The target is a DUF1488 family protein from Paraburkholderia tropica: MLISFPADPLPQVNRRVLSFYVLVDSVDIVCEISFEALEDHFGVNTRSGQSVVDAFHAHREEFASLVGHTVSHRLHGRRCQIFSRDIVYARAERHA

The starting antibody Fv, with heavy (H:) and light (L:) chains each numbered sequentially: VH: EVQLVESGGGLVQPDGSLRLSCAVSGYSSGSSIPINWIRQTPGKGLEWVASVDTKDFEQYNPSVKGRITISRDGSKNTFYLQMNSLRAEDTAVYYCAKDGDGFTLTGFDVWGQGTLVTVSS VL: DIQLTQSPSSLSASVGDRVTITCRASKSYPPGVDLLINWYQQKPGRAPKLLIYATSNLQSGVPSRFSGSGSGTHFTLTISSLQPEDFATYYCQQDENLPHTFGQGTKVEIK

This is the structural model for those sequences.
Amino acid sequence: MLISFPADPLPQVNRRVLSFYVLVDSVDIVCEISFEALEDHFGVNTRSGQSVVDAFHAHREEFASLVGHTVSHRLHGRRCQIFSRDIVYARAERHA
Amino acid sequence: EVQLVESGGGLVQPDGSLRLSCAVSGYSSGSSIPINWIRQTPGKGLEWVASVDTKDFEQYNPSVKGRITISRDGSKNTFYLQMNSLRAEDTAVYYCAKDGDGFTLTGFDVWGQGTLVTVSS
Amino acid sequence: DIQLTQSPSSLSASVGDRVTITCRASKSYPPGVDLLINWYQQKPGRAPKLLIYATSNLQSGVPSRFSGSGSGTHFTLTISSLQPEDFATYYCQQDENLPHTFGQGTKVEIK
Repeated sequence: MLISFPADPLPQVNRRVLSFYVLVDSVDIVCEISFEALEDHFGVNTRSGQSVVDAFHAHREEFASLVGHTVSHRLHGRRCQIFSRDIVYARAERHA
Repeated sequence: EVQLVESGGGLVQPDGSLRLSCAVSGYSSGSSIPINWIRQTPGKGLEWVASVDTKDFEQYNPSVKGRITISRDGSKNTFYLQMNSLRAEDTAVYYCAKDGDGFTLTGFDVWGQGTLVTVSS
Repeated sequence: DIQLTQSPSSLSASVGDRVTITCRASKSYPPGVDLLINWYQQKPGRAPKLLIYATSNLQSGVPSRFSGSGSGTHFTLTISSLQPEDFATYYCQQDENLPHTFGQGTKVEIK
């Protein structure tokens, strides 16, 4: 499975969700992660959209790994919603 | 049973200021709800203006950024839209509306009745 | 920005007619991911009322004669058998991308 982040579209924040775009085996997917999950598992300051986007870029490798563990069971159409339990599971898999 | 009521509309001169209020009722917890302001004119239809979420994250339409500020009071049951440097194109009915429930985007499921802002020349 | 264009801008219909309203988005974003569209009904002097969210989901309390469908950049609202209370203006909306945008509206009038 080849996972990459395209240069465009850029990640965006809408309401309580960070949306970021990923190529999985050359297929475009939109991934969504809640502000709650970002705060709880990445310590993200969600006071501004820029701080959330900056945190995404600071954690790019972990987000790539998370997509790799999640897409096989969270993908519905071209959308992948990532929940807190997916983060916990993905981190546990790395250390099992 | 959530209800939203706007107030504070009226006649204002160009380059003037006005503060709109959105009172929320029927909400049983002390938590805030996510609120949007949408305005409507006969010429431009419906236009989303601004939002604030349950964590005080504010977002604005670029068309109004720098002139309009959304906020809430400390009790989290009243929301404000502060409008400065008003122009004729800001004349509209202003609605507050809440996001639908859930994780994904679900439209605006509850709206107030609207308050009219008129900017006279 | 994603521009939404409705057609027709207005129509005249009789009670019992099947009515279809189209909404076209200026782009899908990214390519290959369907845009999600909401539909609202508005009567004169009243706020919009949500009918359909995320393209095809019927909002609670909305009659089943309303349905939504579409994919890519082409979406429709259908009223299967028009009722007297359905004469109103209908708006499509996207709330997936900022700024959130609305179509210009479609007025459904009595014939």

Every structure and binding outcome described here is a computational prediction rather than a measurement.

What do the mutations H:F57V/H:L105W do? H:Phe57, in CDR-H2, rests against the target's Val13, Phe35, Arg47, Ser48 and Gly49, while H:Leu105, in CDR-H3, only grazes its Asn14 and Arg15.

Prediction: The pair is computed to be unfavorable, so the starting sequence remains the working design. The mutant cannot be placed reliably on the target. Valine may be too small to cover the ring's patch, though the bulky tryptophan could also be responsible.

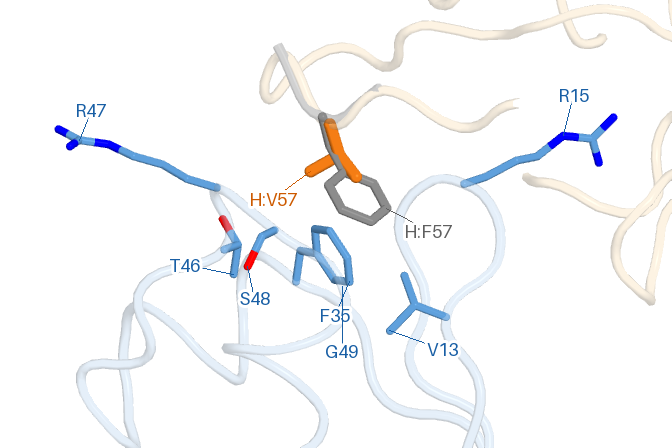
H:F57V near target Val13, Phe35 and Thr46 to Gly49, with the old side chain gray, the new one orange and target residues blue. Dashes in these pictures mark polar contacts in a single prediction; the text counts only contacts that most of the models share.

How does L:L36E fare, replacing a CDR-L1 leucine that lies against target Arg79?

Prediction: Predicted affinity is about the same, and the mutation is not kept. L:Glu36 makes no lasting contact with the target, so an acid placed near an arginine does not necessarily form a salt bridge.

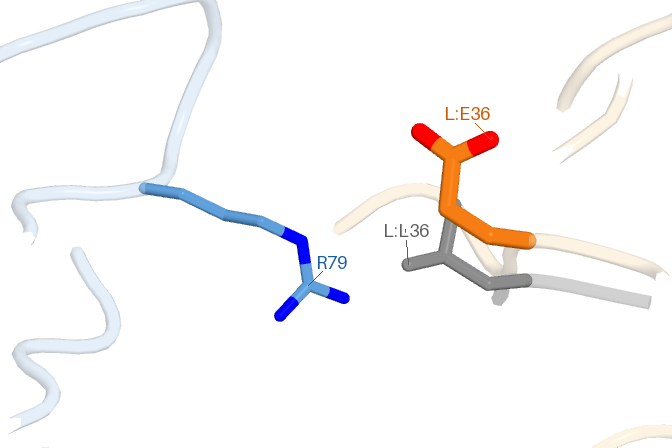
L:L36E beside target Arg79.

What if H:F57K puts lysine in place of the ring that covers target Val13, Phe35 and Arg47 to Gly49?

Prediction: This is a large predicted loss, and H:Phe57 stays. No dependable binding arrangement emerges. With only one residue changed, the loss belongs to this position: a flexible, positive side chain probably suits neither the hydrophobic Val13 and Phe35 nor the nearby charge of Arg47.

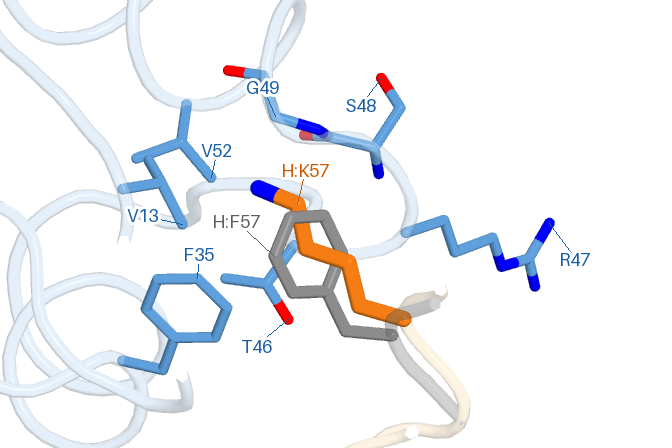
H:F57K with target Val13, Phe35, Thr46 to Gly49 and Val52.

What comes of H:G107D/L:L36F? H:Gly107, in CDR-H3, is in marginal contact with target Arg15, and L:Leu36 leans on target Arg79.

Prediction: Together they are predicted to diminish binding sharply, and both are dropped. The modelled complex is too uncertain to show new contacts. Giving glycine a side chain could distort CDR-H3, or the phenylalanine could crowd its neighbors, but the effects cannot be separated.

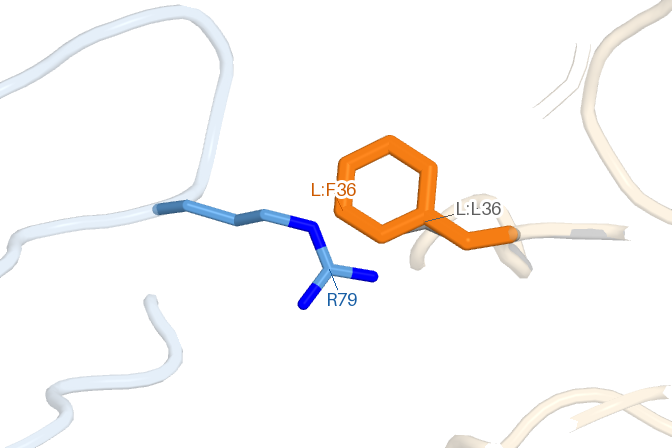
L:L36F next to target Arg79.

And H:F57Y/H:D99F? The first adds a hydroxyl to the ring lying on target Val13, Phe35 and Arg47 to Gly49. The second replaces a CDR-H3 aspartate that forms a salt bridge with target Arg15.

Prediction: The combination is predicted to be harmful and is set aside, with no trustworthy placement on the target. Losing the charge pair is a plausible cause, as is burying a hydroxyl. Whether tyrosine alone would be tolerated remains open.

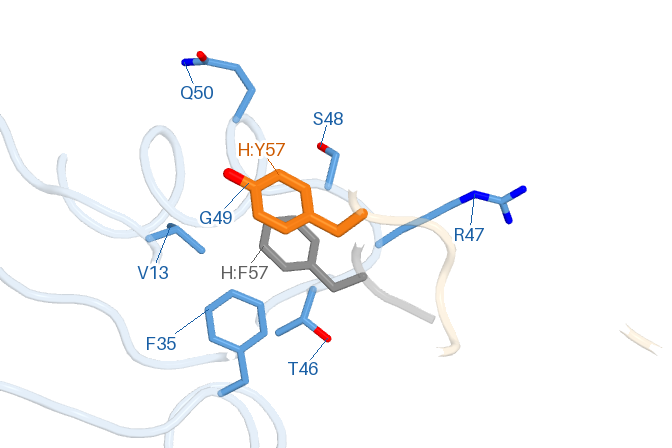
H:F57Y among target Val13, Phe35 and Thr46 to Gln50.

What happens with L:G32Y, where a CDR-L1 glycine just brushes target Arg78?

Prediction: The mutation is predicted to be harmless but brings no gain, so glycine stays. L:Tyr32 only skims target Asp28 and Arg78, and elsewhere H:Lys55 loses its salt bridge to target Glu39. The ring apparently buries too little surface to matter.

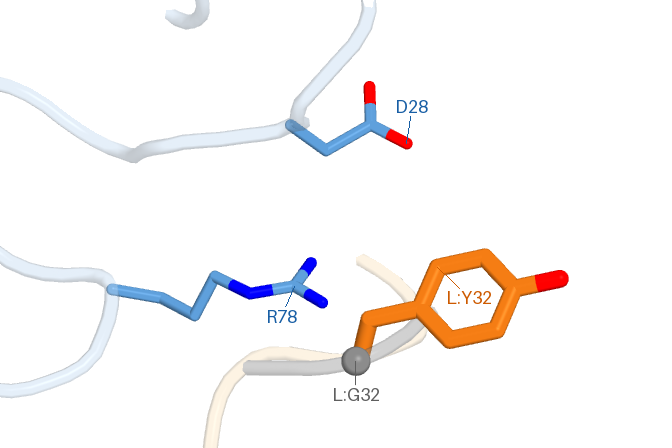
L:G32Y with target Asp28 and Arg78.

How does CDR-H3 respond to H:F103V/H:G107E? H:Phe103 lies across target Glu32, Ser34 and Gln81, and H:Gly107 hardly reaches target Arg15.

Prediction: Predicted affinity is lower, and the working design is unchanged. The mutant's position on the target is uncertain. Valine probably covers less of the target's strands than the ring does, although replacing the glycine with an acid may contribute too.

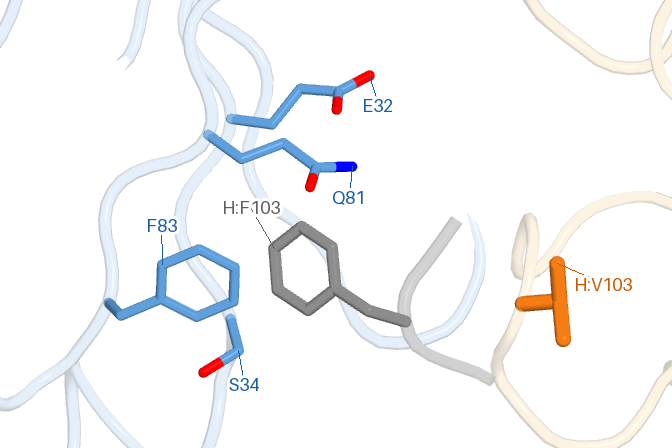
H:F103V facing target Glu32, Ser34, Gln81 and Phe83.

What about L:V33S/L:D95E? L:Val33 touches target Arg78. L:Asp95, in CDR-L3, sits against target Arg15 in a salt bridge and hydrogen-bonds through its backbone to target Asn14.

Prediction: The result is a predicted loss, and neither mutation is retained. No reliable complex is available to explain it. Serine gives up nonpolar surface, and glutamate keeps the charge but may be too long for the site.

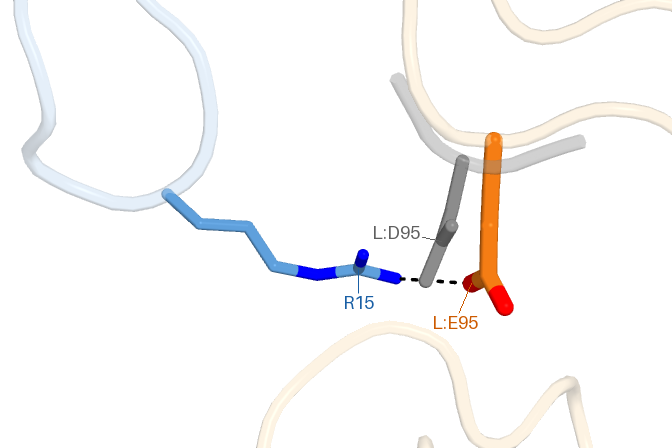
L:D95E beside target Arg15.

What does L:D95N do on its own? It swaps the aspartate contacting target Asn14 and Arg15 for a neutral amide of similar size.

Prediction: It is predicted to boost binding and enters the working design. L:Asn95 keeps the backbone hydrogen bond to Asn14 but gives up the packing and salt bridge with Arg15, while H:Phe103 gains contact with target Val17. The contacts do not fully explain the gain. With H:Asp99 already paired to Arg15, a second acid may cost more to strip of water than it returns.

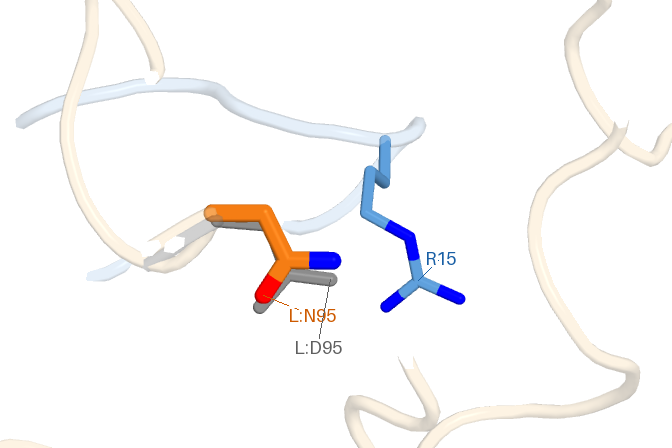
L:D95N beside target Arg15.

What follows from H:D53T/L:L35I? H:Asp53, in CDR-H2, lies against target Arg16 and forms a salt bridge with it, whereas L:Leu35 scarcely meets target Arg79.

Prediction: This mutant is computed to be strongly unfavorable and is discarded. It has no well-defined bound arrangement. Removing the charge partner of Arg16 seems the likelier cause, but a branched isoleucine could also reshape CDR-L1.

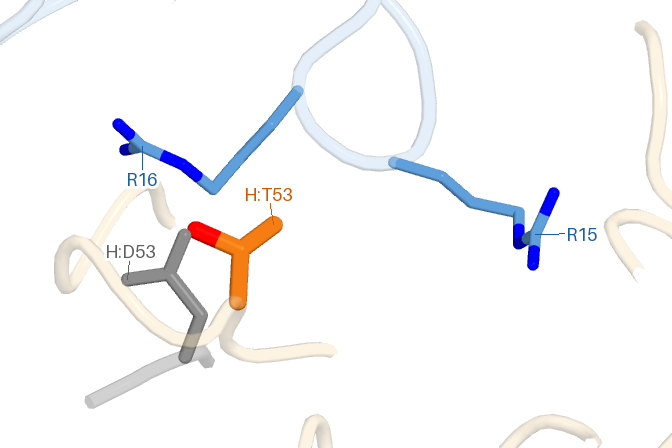
H:D53T with target Arg15 and Arg16.

What is the effect of L:P30F/L:G32H in CDR-L1? L:Pro30 rests on target Pro9 and Tyr21, and the backbone of L:Gly32 now hydrogen-bonds to target Arg78.

Prediction: Predicted affinity is much higher, and both mutations are carried forward. L:Phe30 spreads over target Pro9, Gln12, Ser19, Tyr21 and Val30, and L:His32 meets target Asp28. Nearby, L:Tyr29 gains a hydrogen bond to the backbone of target Leu10, and L:Pro31 and L:Val33 pick up target Tyr21 and Arg78 respectively, although L:Leu98 loses its packing against target Asn14. The larger ring probably fills a surface that proline only partly covers, but this mutant alone cannot divide the credit.

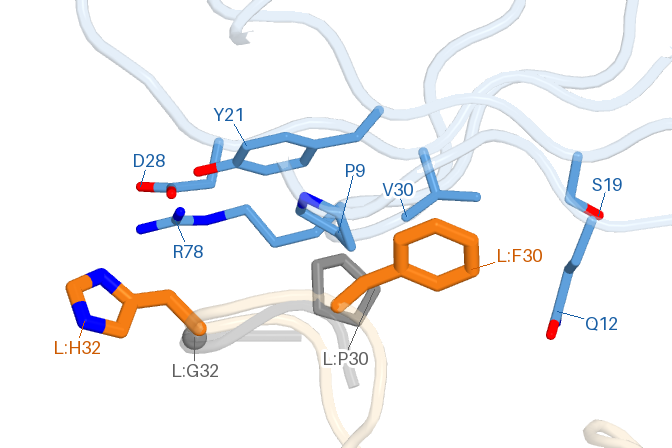
L:P30F/L:G32H with target Pro9, Gln12, Ser19, Tyr21, Asp28, Val30 and Arg78.

What if L:F30N then puts a small polar residue where the ring touches target Pro9, Gln12, Ser19, Tyr21 and Val30?

Prediction: A large predicted loss follows, so L:Phe30 is retained. L:Asn30 reaches only target Tyr21 and Asp28. L:Tyr29 also loses its hold on target Leu10 and Gln12, and L:Pro31 parts from target Pro9. This single change suggests that the phenylalanine both supplies a broad contact and positions its neighbors.

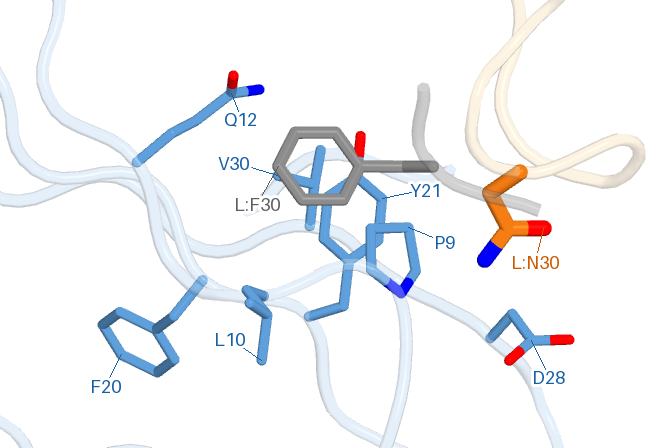
L:F30N near target Pro9, Gln12, Tyr21, Asp28 and Val30.

How does L:L36E fare in the present working design, where L:Leu36 still lies against target Arg79?

Prediction: This time it is predicted to be helpful, and it is kept. L:Glu36 only grazes Arg79, with no salt bridge. Elsewhere, H:Gly102 gains a backbone-to-backbone hydrogen bond with target Arg15, and L:Tyr29 bonds to target Ser19 and touches Val30. Packing is lost between H:Asp99 and target Arg15, H:Phe103 and target Ser34, and L:Tyr29 and target Pro9. Since the same mutation was neutral earlier, the benefit may be indirect, depending on how the already altered loops settle.

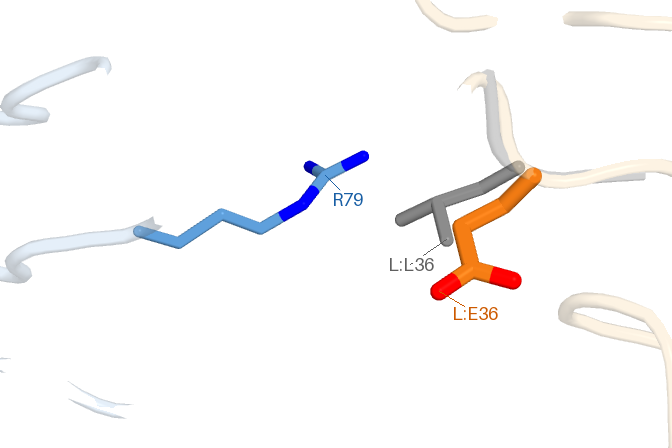
L:L36E alongside target Arg79.

What do L:V33L/L:E96G bring? L:Val33 contacts target Ile29, Val30 and Arg78. L:Glu96 forms a salt bridge with target Arg79 and hydrogen-bonds through its backbone to target Gln12 and Asn14.

Prediction: They are predicted to diminish binding and are not adopted. L:Gly96 keeps the backbone bonds but lacks the salt bridge, and L:Leu33 trades target Ile29 for Arg79. L:Tyr29 shifts from target Ser19, Val30 and Arg79 to Pro9, Leu10 and Gln12. The missing charge pair is a likely cost, though the larger leucine may share the blame.

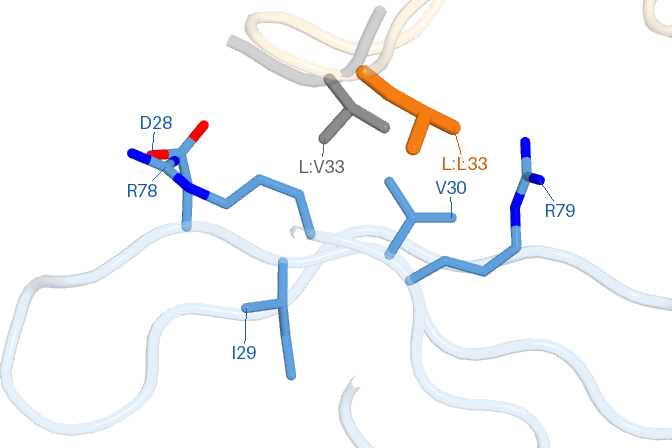
L:V33L with target Asp28 to Val30, Arg78 and Arg79.

Where does H:S32I/L:N97I lead? H:Ser32, in CDR-H1, has no consistent target contact, and L:Asn97 hydrogen-bonds to target Gln12.

Prediction: Computed binding is essentially unchanged, and the working design stays as it is. H:Ile32 reaches target Arg16, but L:Ile97 only brushes target Gln12 and Asn14, and H:Gly100 loses a backbone hydrogen bond to target Arg15. The added packing may offset the lost bonds, or none of them may matter much.

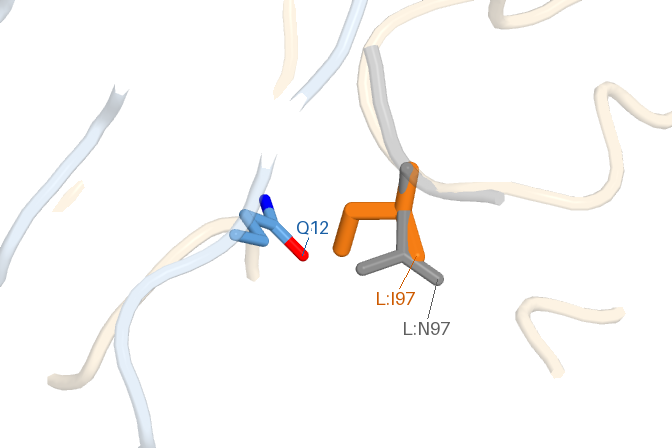
L:N97I next to target Gln12.

What results from H:D53P/L:E36L? H:Asp53 is salt-bridged to target Arg16, and L:Glu36, lightly touching target Arg79, returns to leucine.

Prediction: The pair is computed to be unfavorable and is left behind. H:Pro53 contacts target Arg15 instead, and L:Leu36 again rests on Arg79. H:Thr54 takes up contact with Arg16 as H:Lys55 loses it, and H:Asp56 pairs with target Arg47. Arg15, however, loses its salt bridge to H:Asp99 and its hydrogen bond to H:Gly100. Proline probably disturbs the network around both arginines, and undoing L:L36E may add to the loss.

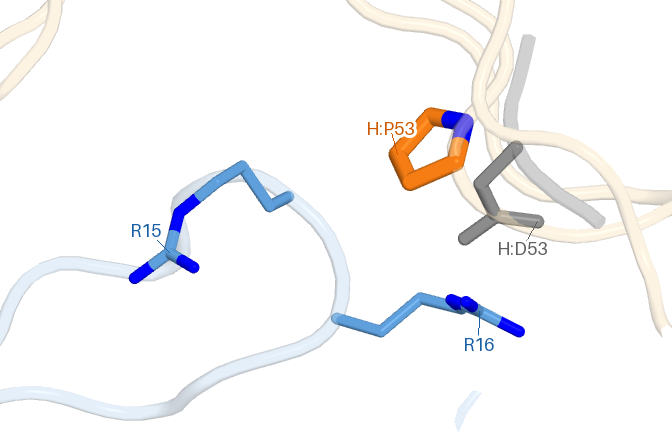
H:D53P with target Arg15 and Arg16.

What does L:L98D change, given that this CDR-L3 leucine only skims target Val13 and Asn14?

Prediction: There is no clear predicted gain or loss, and leucine stays. L:Asp98 touches the same residues just as lightly. H:Gln59 exchanges its hydrogen bond to the target's Val13 backbone for bonds to Asn14 and the Arg15 backbone. H:Phe103 regains target Ser34, while H:Phe57 loses target Arg47 and H:Gly102 its bond with Arg15. These shifts appear to cancel out.

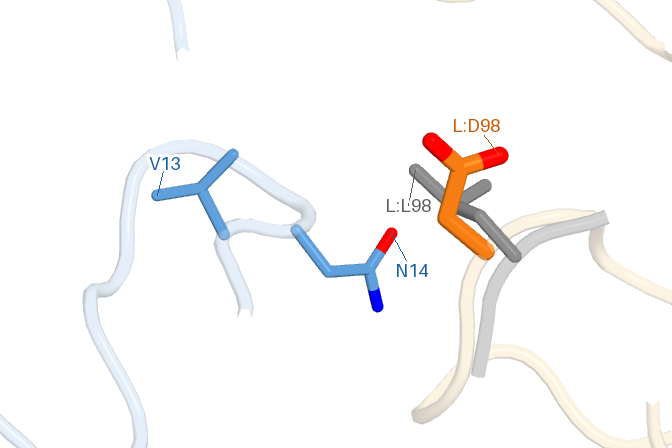
L:L98D near target Val13 and Asn14.

What about H:T106Q, at a CDR-H3 threonine in faint contact with target Arg15?

Prediction: It is computed to be neutral and is not taken up. H:Gln106 makes no stable target contact, which suggests that this side chain contributes little to the interface.

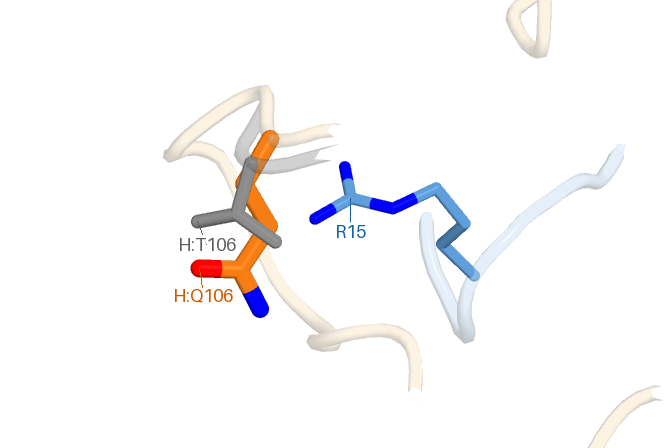
H:T106Q with target Arg15.

Which design comes out best overall?

The last working design carries L:P30F/L:G32H/L:L36E/L:D95N and an unchanged heavy chain. Its predicted binding is far better than that of the start, and its interface is modelled with confidence. Its sequence is: VH: EVQLVESGGGLVQPDGSLRLSCAVSGYSSGSSIPINWIRQTPGKGLEWVASVDTKDFEQYNPSVKGRITISRDGSKNTFYLQMNSLRAEDTAVYYCAKDGDGFTLTGFDVWGQGTLVTVSS VL: DIQLTQSPSSLSASVGDRVTITCRASKSYFPHVDLEINWYQQKPGRAPKLLIYATSNLQSGVPSRFSGSGSGTHFTLTISSLQPEDFATYYCQQNENLPHTFGQGTKVEIK

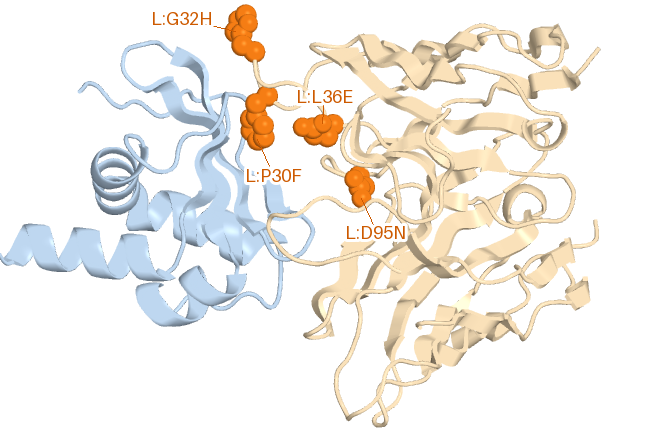
The whole final complex, with the target pale blue, the binder pale orange and side chains that differ from the start as orange spheres.

What does this target want from a binder?

The predictions favor aromatic rings on separate patches of the target. The clearest cases are L:Phe30, over Pro9, Tyr21 and Val30, and H:Phe57, over Val13, Phe35 and Thr46 to Gly49. H:Phe103 covers Val17, Glu32, Ile33, Gln81 and Phe83, though its importance is inferred from a double mutant.

They also favor acids that pair with particular target arginines: H:Asp53 with Arg16, H:Asp99 with Arg15 and L:Glu96 with Arg79, again on evidence from double mutants. More salt bridges are not always better, since neutral L:Asn95 is preferred to aspartate. Backbone hydrogen bonds from CDR-H3 to target Arg15, and from CDR-L3 to target Gln12 and Asn14, complete the network. L:Glu36 is favored only once the other retained mutations are present.

The predictions argue against putting small or polar residues in place of the rings, against removing the three paired acids and, less certainly, against an acid at H:Gly107. The mutations tried at the peripheral H:Leu105 and L:Leu35 cannot be judged apart from their partners, while those at L:Leu98 and H:Thr106 leave predicted binding about where it was.